# Reshaping a nanobody against a bacterial PIN domain protein

Our target was a bacterial PIN domain-containing protein. The site on it was formed mainly by neighbouring helices, together with the loop that runs out of one of them.

The target sequence: MKGDRFVLDTNVLISAALSADSTPARVTLWVIAHARLIFAEATFEEFRSRLWRPKFDRYLTIERRNQILHDFSAIADWVELNDDALPVSSRDPDDDMFIRAAMAGSARWLVSGHKDLLDVQGLPAITILTPADMLKRISA

The starting nanobody: EVQLVESGGGLVQAGGSLRLFCAASGFTLSPYVMAWLRQAPGKRREWVALILSIGLAAYADSVKDRFTISRDNAKNTVSLQMNSLKPEDTAIYFCARLGRRRFDLWGQGTQVTVSS

The predicted pose of the binder on its target:
Amino acid sequence: MKGDRFVLDTNVLISAALSADSTPARVTLWVIAHARLIFAEATFEEFRSRLWRPKFDRYLTIERRNQILHDFSAIADWVELNDDALPVSSRDPDDDMFIRAAMAGSARWLVSGHKDLLDVQGLPAITILTPADMLKRISA
Amino acid sequence: EVQLVESGGGLVQAGGSLRLFCAASGFTLSPYVMAWLRQAPGKRREWVALILSIGLAAYADSVKDRFTISRDNAKNTVSLQMNSLKPEDTAIYFCARLGRRRFDLWGQGTQVTVSS
């Protein structure tokens, strides 16, 4: 798992940015320390747009949001997506960008709490798992 | 113009402590991810600790719970508190700034020597 390439979904990254002691934060810090975080433009744009939703205004200043985005963009490796058909897809088509990013980035791991992503099968090179399950693996 | 300068290295006995400092000049370090790396004789440079601009810190397994990275944006510095030092910690320690996907600015390094 050390040196492996990881896609973390948007909710994992937002949770890590908001709470340093959370399970998503512990997984994210481990990936930063021992592995490679992968972004594509599409997955980063979803993170950016989600972080700017008004519901976060009472938790985050404009400056803090910019710091979060700058930090994560700087630490990540970036990949280009293509429009090729996926061999499998999630029930939620908005999840397809994470599968595409994992394939394009040769990511072994896709970490998400989203059930539609977790239910995806037929991707033998990519393990999709929750932050809690990932934490168990990196803690073992 | 733009540079990082490390200080605080020296000779210390095993079990001892040192605090390293890294001063940035020619730029404001506050928006950057900053890191400490080290290189022992004959070995590849390895990262030791990093700190995000938002304050989250990550550590290599070999130093976790012994070393603490911190930043003081008002003084434009990053520091590394090193406790419970071991002979294996002997290395040149470098401060670095993370640019886009790579470290794009390095200090000249400060020697840390841990004797038994």

Every structure and outcome here was inferred by computational prediction, and none was measured. Residues are numbered sequentially along each chain, without an antibody numbering scheme.

At the outset, the binder's CDR2 gathered Leu52, Ser53 and Ile54 around target Asp71, while its Ala58 rested on target Ala33. From CDR3, Leu98 covered target Ala74 and Ile75. A script chose the substitutions, and each round was built on the best design so far, which we'll call the baseline.

## Round 1: Tyr32→Arg + Gly99→Asn

Once the binder acquired Tyr32→Arg + Gly99→Asn, the complex was predicted to be more stable. In CDR1, Arg32 gave up the tyrosine's faint contact with target His70, and in CDR3, Asn99 only grazed target Ala74, as glycine had. Nearby, binder Ser30 and Pro31 picked up target Gln67. These contacts did not clearly explain the gain, but the pair entered the baseline.

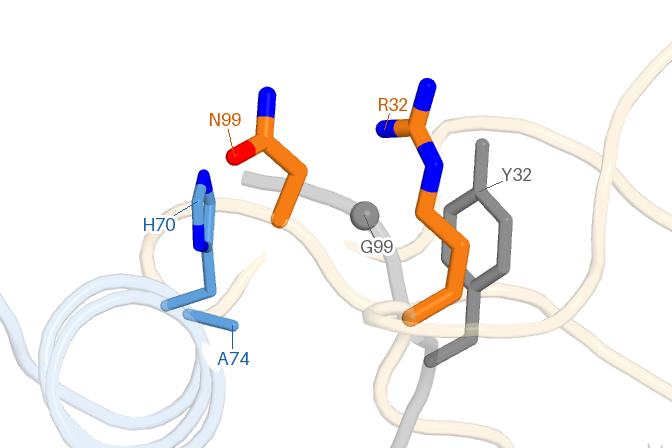
Gly99→Asn and Tyr32→Arg near target His70 and Ala74, with old side chains gray, new ones orange and target residues blue. These views use one predicted model apiece and draw its polar contacts as dashes; a bond that most other predictions lack is treated as absent in the text.

## Round 2: Ala58→Ser + Leu98→Lys

With Ala58→Ser + Leu98→Lys, the binder was expected to bind much less tightly. Both positions traded nonpolar packing for hydrogen bonds to the target backbone, at Ala33 and Ala74 respectively, and binder Val33 lost target Ile75. Polar groups were probably poor cover for these greasy patches.

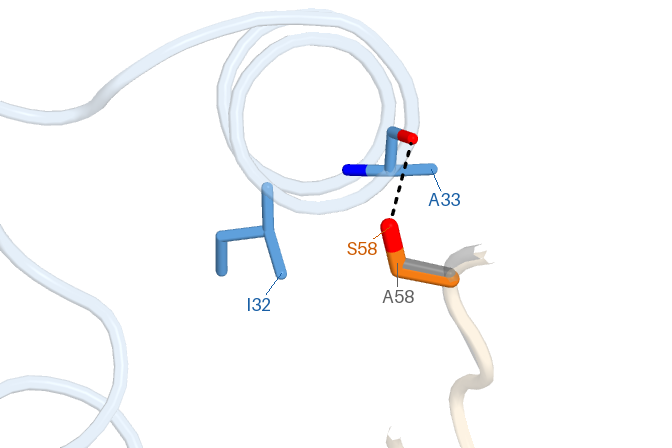
Ala58→Ser near target Ile32 and Ala33, with the old binder laid onto the new pose.

## Round 3: Arg32→Asp + Ala58→Val + Leu98→Met

The takeaway for Arg32→Asp + Ala58→Val + Leu98→Met was that predicted binding improved. Val58 kept the packing against target Ala33, Met98 still covered target Ala74 and Ile75, and Asp32 brushed target His70. Binder Arg101 also gained a hydrogen bond to the target's Ile75 backbone. Reshaping 58 and 98 while keeping them nonpolar may have helped, though no substitution was isolated. All three were carried forward.

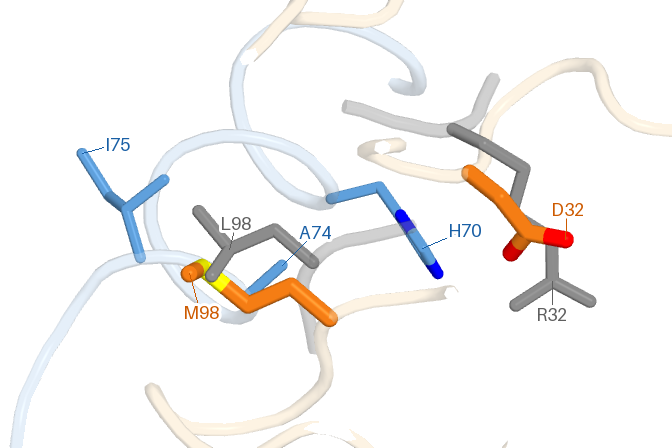
Leu98→Met and Arg32→Asp beside target His70, Ala74 and Ile75.

## Round 4: Leu52→Gly + Ile54→Phe

When Leu52→Gly + Ile54→Phe was modelled, the complex was destabilized. Phe54 spread further along the target helix, adding Ile68 and Asp71 to its packing, but Gly52 hardly reached Asp71. Over in CDR3, Arg101 lost its salt bridge to target Asp77. The larger ring apparently could not repay those losses.

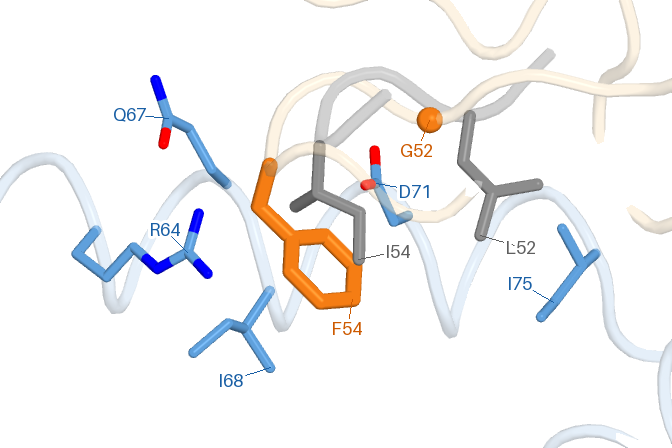
Ile54→Phe and Leu52→Gly with target Arg64, Gln67, Ile68, Asp71 and Ile75.

## Round 5: Asp32→Ser + Ile54→Pro + Val58→Pro

Built from the baseline, the Asp32→Ser + Ile54→Pro + Val58→Pro variant was predicted to be a much weaker binder. Binder positions 32 and 58 kept their contacts, but Pro54 lost the backbone hydrogen bond to target Asp71 and the close fit against Arg64 and Gln67. Proline has no backbone NH to donate, which likely contributed.

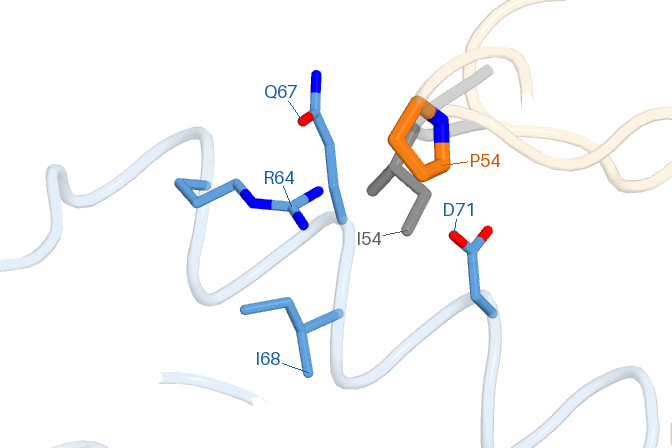
Ile54→Pro facing target Arg64, Gln67, Ile68 and Asp71.

## Round 6: Asp32→Ser + Ser53→Thr + Arg100→Glu

Given Asp32→Ser + Ser53→Thr + Arg100→Glu, the complex was computed to be far less stable. Ser32 stayed peripheral, and Thr53 preserved the hydrogen bonds to target Asp71. In CDR3, Glu100 lost arginine's salt bridge with target Glu41. That charge reversal was a plausible culprit, though threonine's extra methyl could also have mattered.

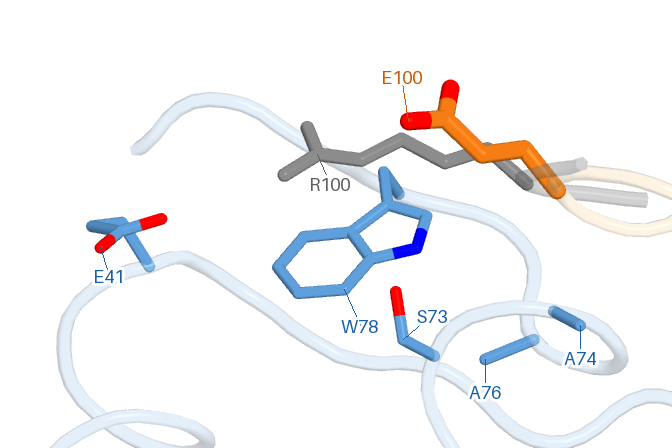
Arg100→Glu with target Glu41, Ser73, Ala74, Ala76 and Trp78.

## Round 7: Leu52→Arg + Ile54→Lys

With Leu52→Arg + Ile54→Lys, the nanobody was expected to bind far more loosely. Leucine had leaned on target Asp71, and isoleucine on target Arg64 and Gln67. The variant could not be placed reliably, so we can only suspect that long, charged chains were poor replacements for that packing, even beside an aspartate.

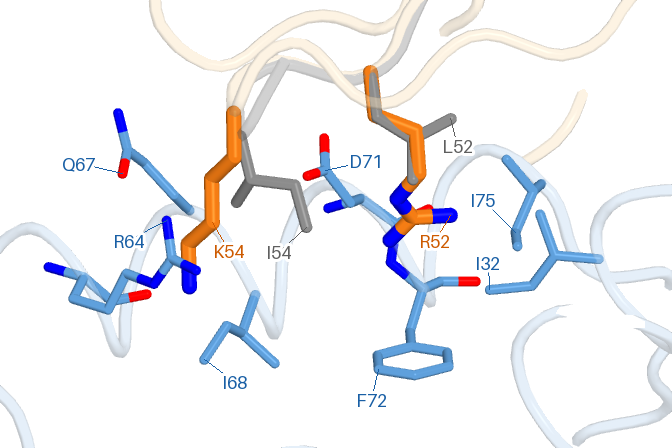
Leu52→Arg and Ile54→Lys laid onto the earlier pose, near target Arg64, Gln67, Asp71 and Ile75.

## Round 8: Leu52→Lys + Ser53→Asp

For Leu52→Lys + Ser53→Asp, the message was that predicted binding deteriorated sharply. Again, no trustworthy arrangement emerged. Ser53 had hydrogen-bonded to target Asp71 through its backbone and its hydroxyl, and an aspartate would presumably set one negative charge against another.

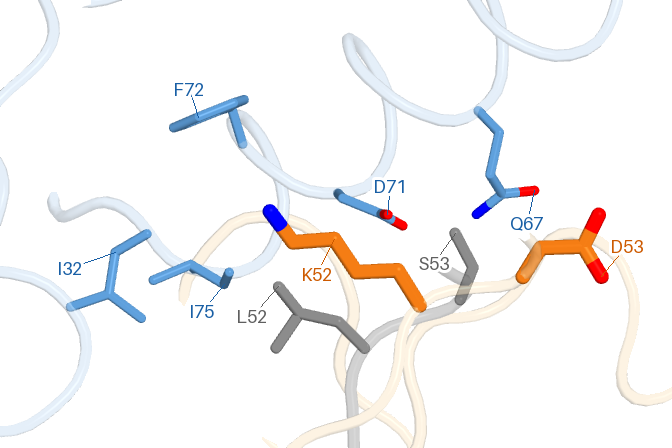
Ser53→Asp and Leu52→Lys with target Ile32, Gln67, Asp71, Phe72 and Ile75.

## Round 9: Pro31→Gly + Leu56→Thr

Modelling Pro31→Gly + Leu56→Thr gave a stabilized complex. In CDR1, Gly31 exchanged proline's packing on target Gln67 and His70 for a backbone hydrogen bond to His70, perhaps helped by its flexibility. In CDR2, Thr56 largely withdrew from target Leu29. Meanwhile, binder Val58 reached target Ile32, and framework Asp61 formed a salt bridge with target Lys2. Either substitution could have driven the gain, and both joined the baseline.

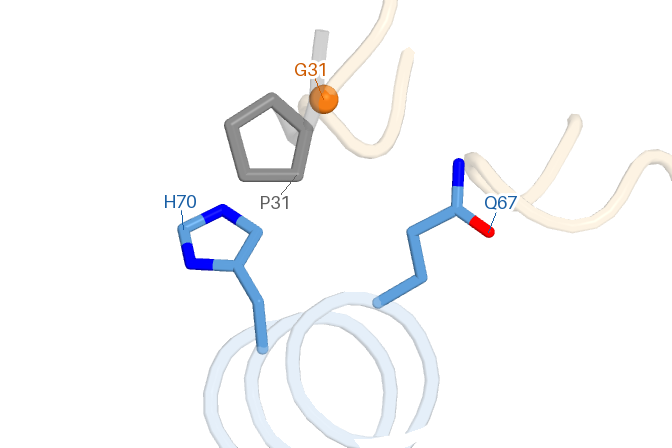
Pro31→Gly beside target Gln67 and His70.

## Round 10: Asp32→Glu + Val33→Ile

Once the binder took on Asp32→Glu + Val33→Ile, the predicted complex was much less stable. Glu32 still only skimmed target His70. Ile33 lost valine's contact with target Ile75, and binder Met98 slipped off target Ala74. This suggested a snug fit around binder position 33, with little room for another carbon.

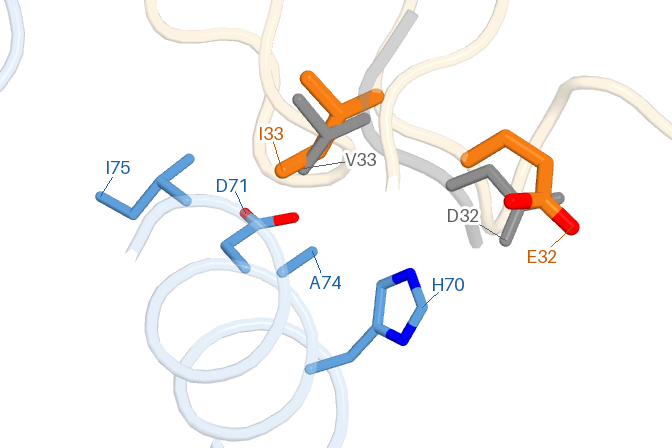
Val33→Ile and Asp32→Glu with target His70, Asp71, Ala74 and Ile75.

## Round 11: Leu52→Asn + Val58→Met

The Leu52→Asn + Val58→Met variant was computed to be a far weaker binder than the baseline. Leu52 had rested on target Asp71, while Val58 had nestled among target Leu29, Ile32 and Ala33. The new placement was too uncertain to tell whether polarity at 52 or length at 58 was responsible.

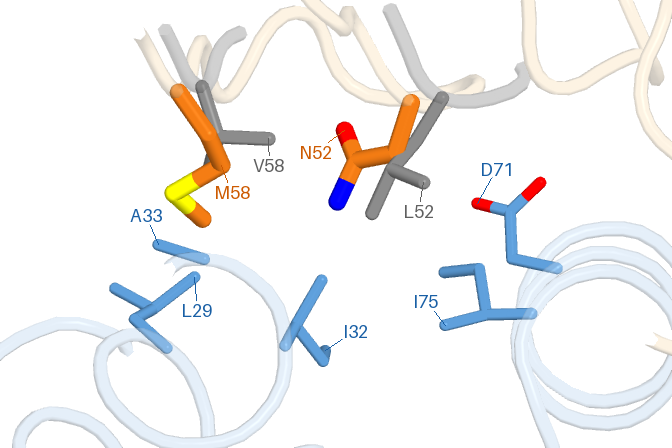
Val58→Met and Leu52→Asn with target Leu29, Ile32, Ala33, Asp71 and Ile75.

## Round 12: Val58→Asn + Arg100→Leu

With Val58→Asn + Arg100→Leu, much looser binding was expected. The nanobody shifted on the target: Asn58 left valine's nonpolar patch for target Ile75, and Leu100 moved from target Ala74 and Trp78 to Leu69 and His70. Changing both positions seemingly removed restraints that had kept the binder in register.

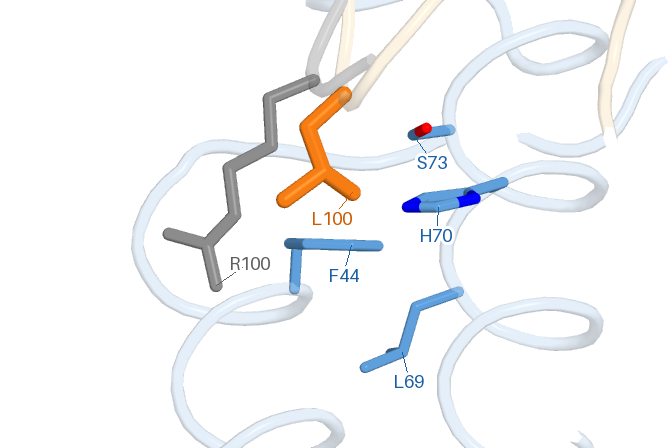
Arg100→Leu near target Phe44, Leu69, His70 and Ser73, with the old binder laid onto the new pose.

## Round 13: Val33→Gly + Asn99→Asp + Arg101→Lys

The upshot of Val33→Gly + Asn99→Asp + Arg101→Lys was that predicted binding fell steeply. Asn99 had been marginal, but Val33 had covered target Asp71, Ala74 and Ile75, and Arg101 had hydrogen-bonded to the target backbone at Ala35, Ala74 and Ala76. With no dependable structure for the variant, the loss of these contacts remained only a possible explanation.

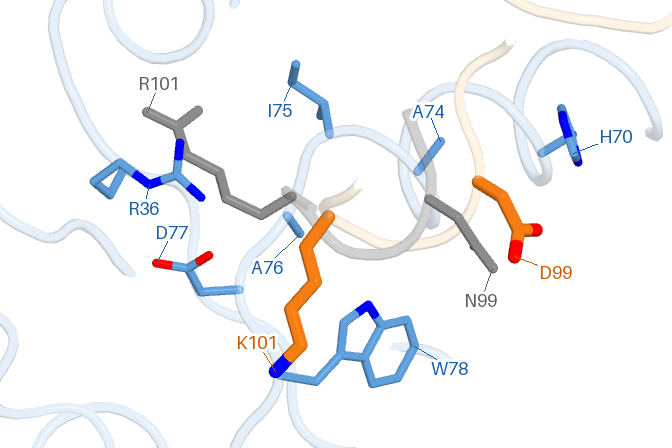
Arg101→Lys and Asn99→Asp with target Arg36, His70 and Ala74 through Trp78.

## Round 14: Gly31→Ser + Arg100→Tyr + Arg101→Ile

When Gly31→Ser + Arg100→Tyr + Arg101→Ile was modelled, the complex was severely destabilized. Gly31 had bonded to target His70, and the arginines had lined the target from Ala74 to Trp78. Stiffer side chains may have followed that stretch poorly, but the binder's position was too doubtful to confirm it.

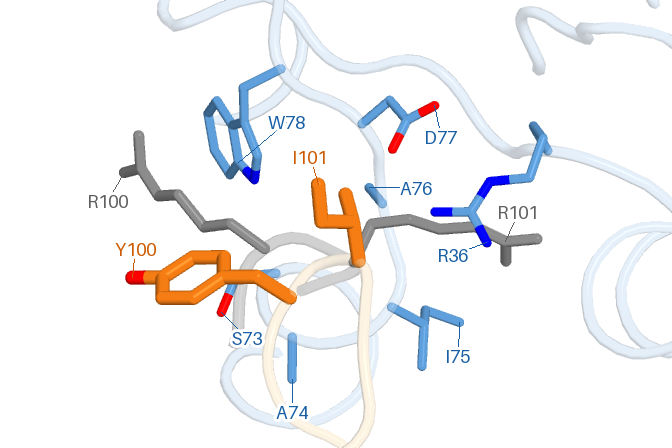
Arg101→Ile and Arg100→Tyr with target Arg36 and Ser73 through Trp78.

## Round 15: Met98→Phe + Arg100→Met + Arg101→Trp

Made from the baseline, Met98→Phe + Arg100→Met + Arg101→Trp was predicted to be the weaker binder. Phe98 held target Ile75 but released Ala74, while Met100 reproduced arginine's contacts. Trp101 kept the backbone pairing, yet lost the hydrogen bond to target Ala35 and the packing on Ile75. Aromatic bulk seemed to fit less well than flexible chains.

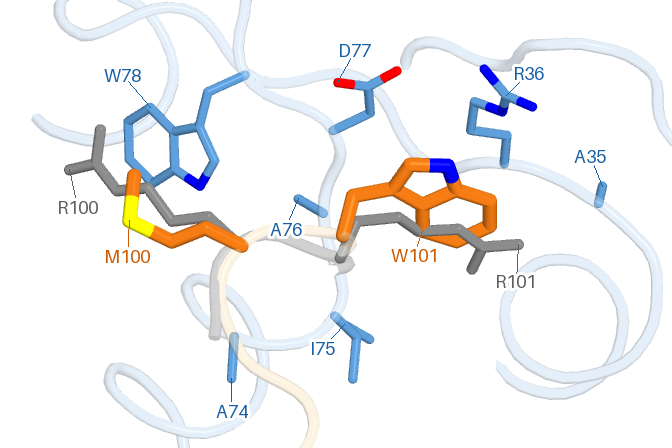
Arg101→Trp and Arg100→Met with target Ala35, Arg36 and Ala74 through Trp78.

## Round 16: Arg100→Thr + Arg101→Gln

After the binder acquired Arg100→Thr + Arg101→Gln, the modelled complex was far less stable. Thr100 retained target Ala74 and Trp78. Gln101, however, lost hydrogen bonds to target Ala35 and Ala76, along with packing on Arg36 and Ile75, hinting that arginine's reach mattered here.

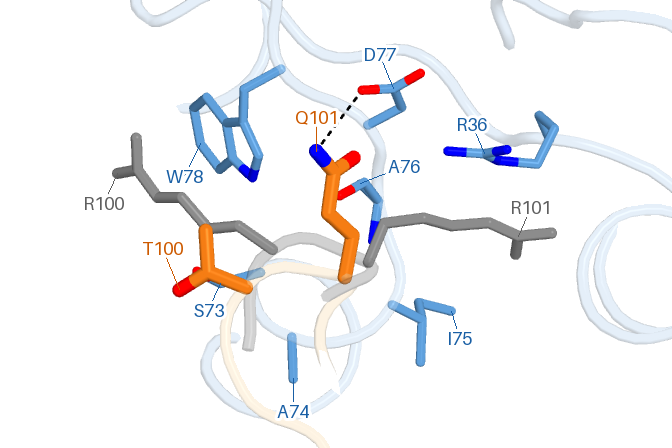
Arg101→Gln and Arg100→Thr with target Arg36 and Ser73 through Trp78.

## Round 17: Ser53→Asp + Arg101→Met

With Ser53→Asp + Arg101→Met, the binder was expected to hold on much less tightly. The backbone bonds survived, as did the packing at 101. What vanished were the side-chain hydrogen bonds, from 53 to target Asp71 and from 101 to target Ala35. Neither replacement is normally a donor, which probably contributed, as may repulsion between the aspartates.

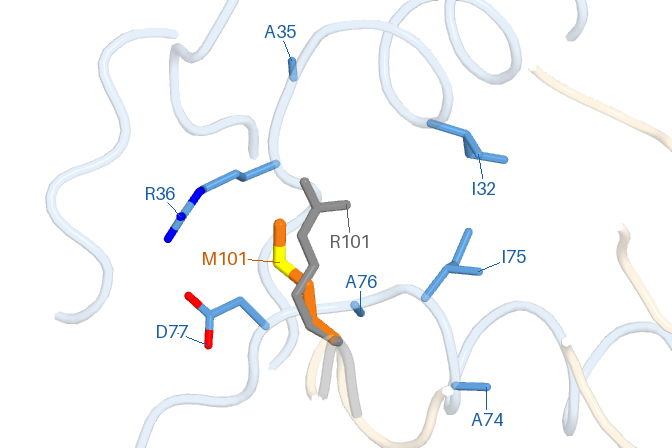
Arg101→Met with target Ile32, Ala35, Arg36 and Ala74 through Asp77.

## Round 18: Val58→His + Asn99→Met

The takeaway for Val58→His + Asn99→Met was that computed binding deteriorated. Met99 found target His70, but His58 lost target Leu29. The links from binder Asp61 to target Lys2 and from binder Arg101 to target Ala35 also disappeared, apparently outweighing the new contact.

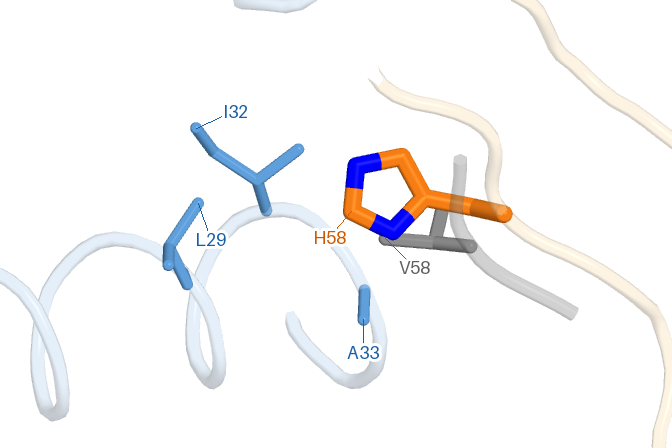
Val58→His beside target Leu29, Ile32 and Ala33.

## The resulting design

The best design came from round 9, and it was predicted to bind far better than the start, with a confidently modelled interface. Combining rounds 1, 3 and 9, it carried Pro31→Gly + Tyr32→Asp + Leu56→Thr + Ala58→Val + Leu98→Met + Gly99→Asn.

Its sequence: EVQLVESGGGLVQAGGSLRLFCAASGFTLSGDVMAWLRQAPGKRREWVALILSIGTAVYADSVKDRFTISRDNAKNTVSLQMNSLKPEDTAIYFCARMNRRRFDLWGQGTQVTVSS

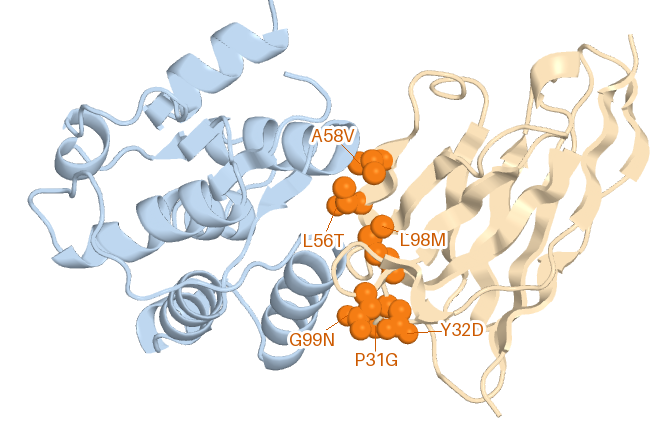
The whole final complex, with the target pale blue, the binder pale orange and side chains that differ from the start as orange spheres.

## What this target wanted from a binder

So what did the predictions favor? Around target Asp71, they favored a small hydrogen-bond donor, binder Ser53, flanked by nonpolar Leu52 and Ile54. Over target Ala74 and Ile75, they favored the binder's compact Val33 and flexible Met98, while Val58 suited the patch of target Leu29, Ile32 and Ala33. Binder Gly31 offered its backbone to target His70. In CDR3, Arg100 and Arg101 paired backbone to backbone with the target, and the long donor side chain at 101 reached target Ala35.

The designs that fared worse included those with polar residues at binder position 52, aspartate at 53, proline at 54, polar or longer side chains at 58, or a replacement for Arg100 or Arg101. Because substitutions always came in groups, each of these preferences remained an inference. Together, they favored keeping the hydrogen-bonding anchors and making modest adjustments around them.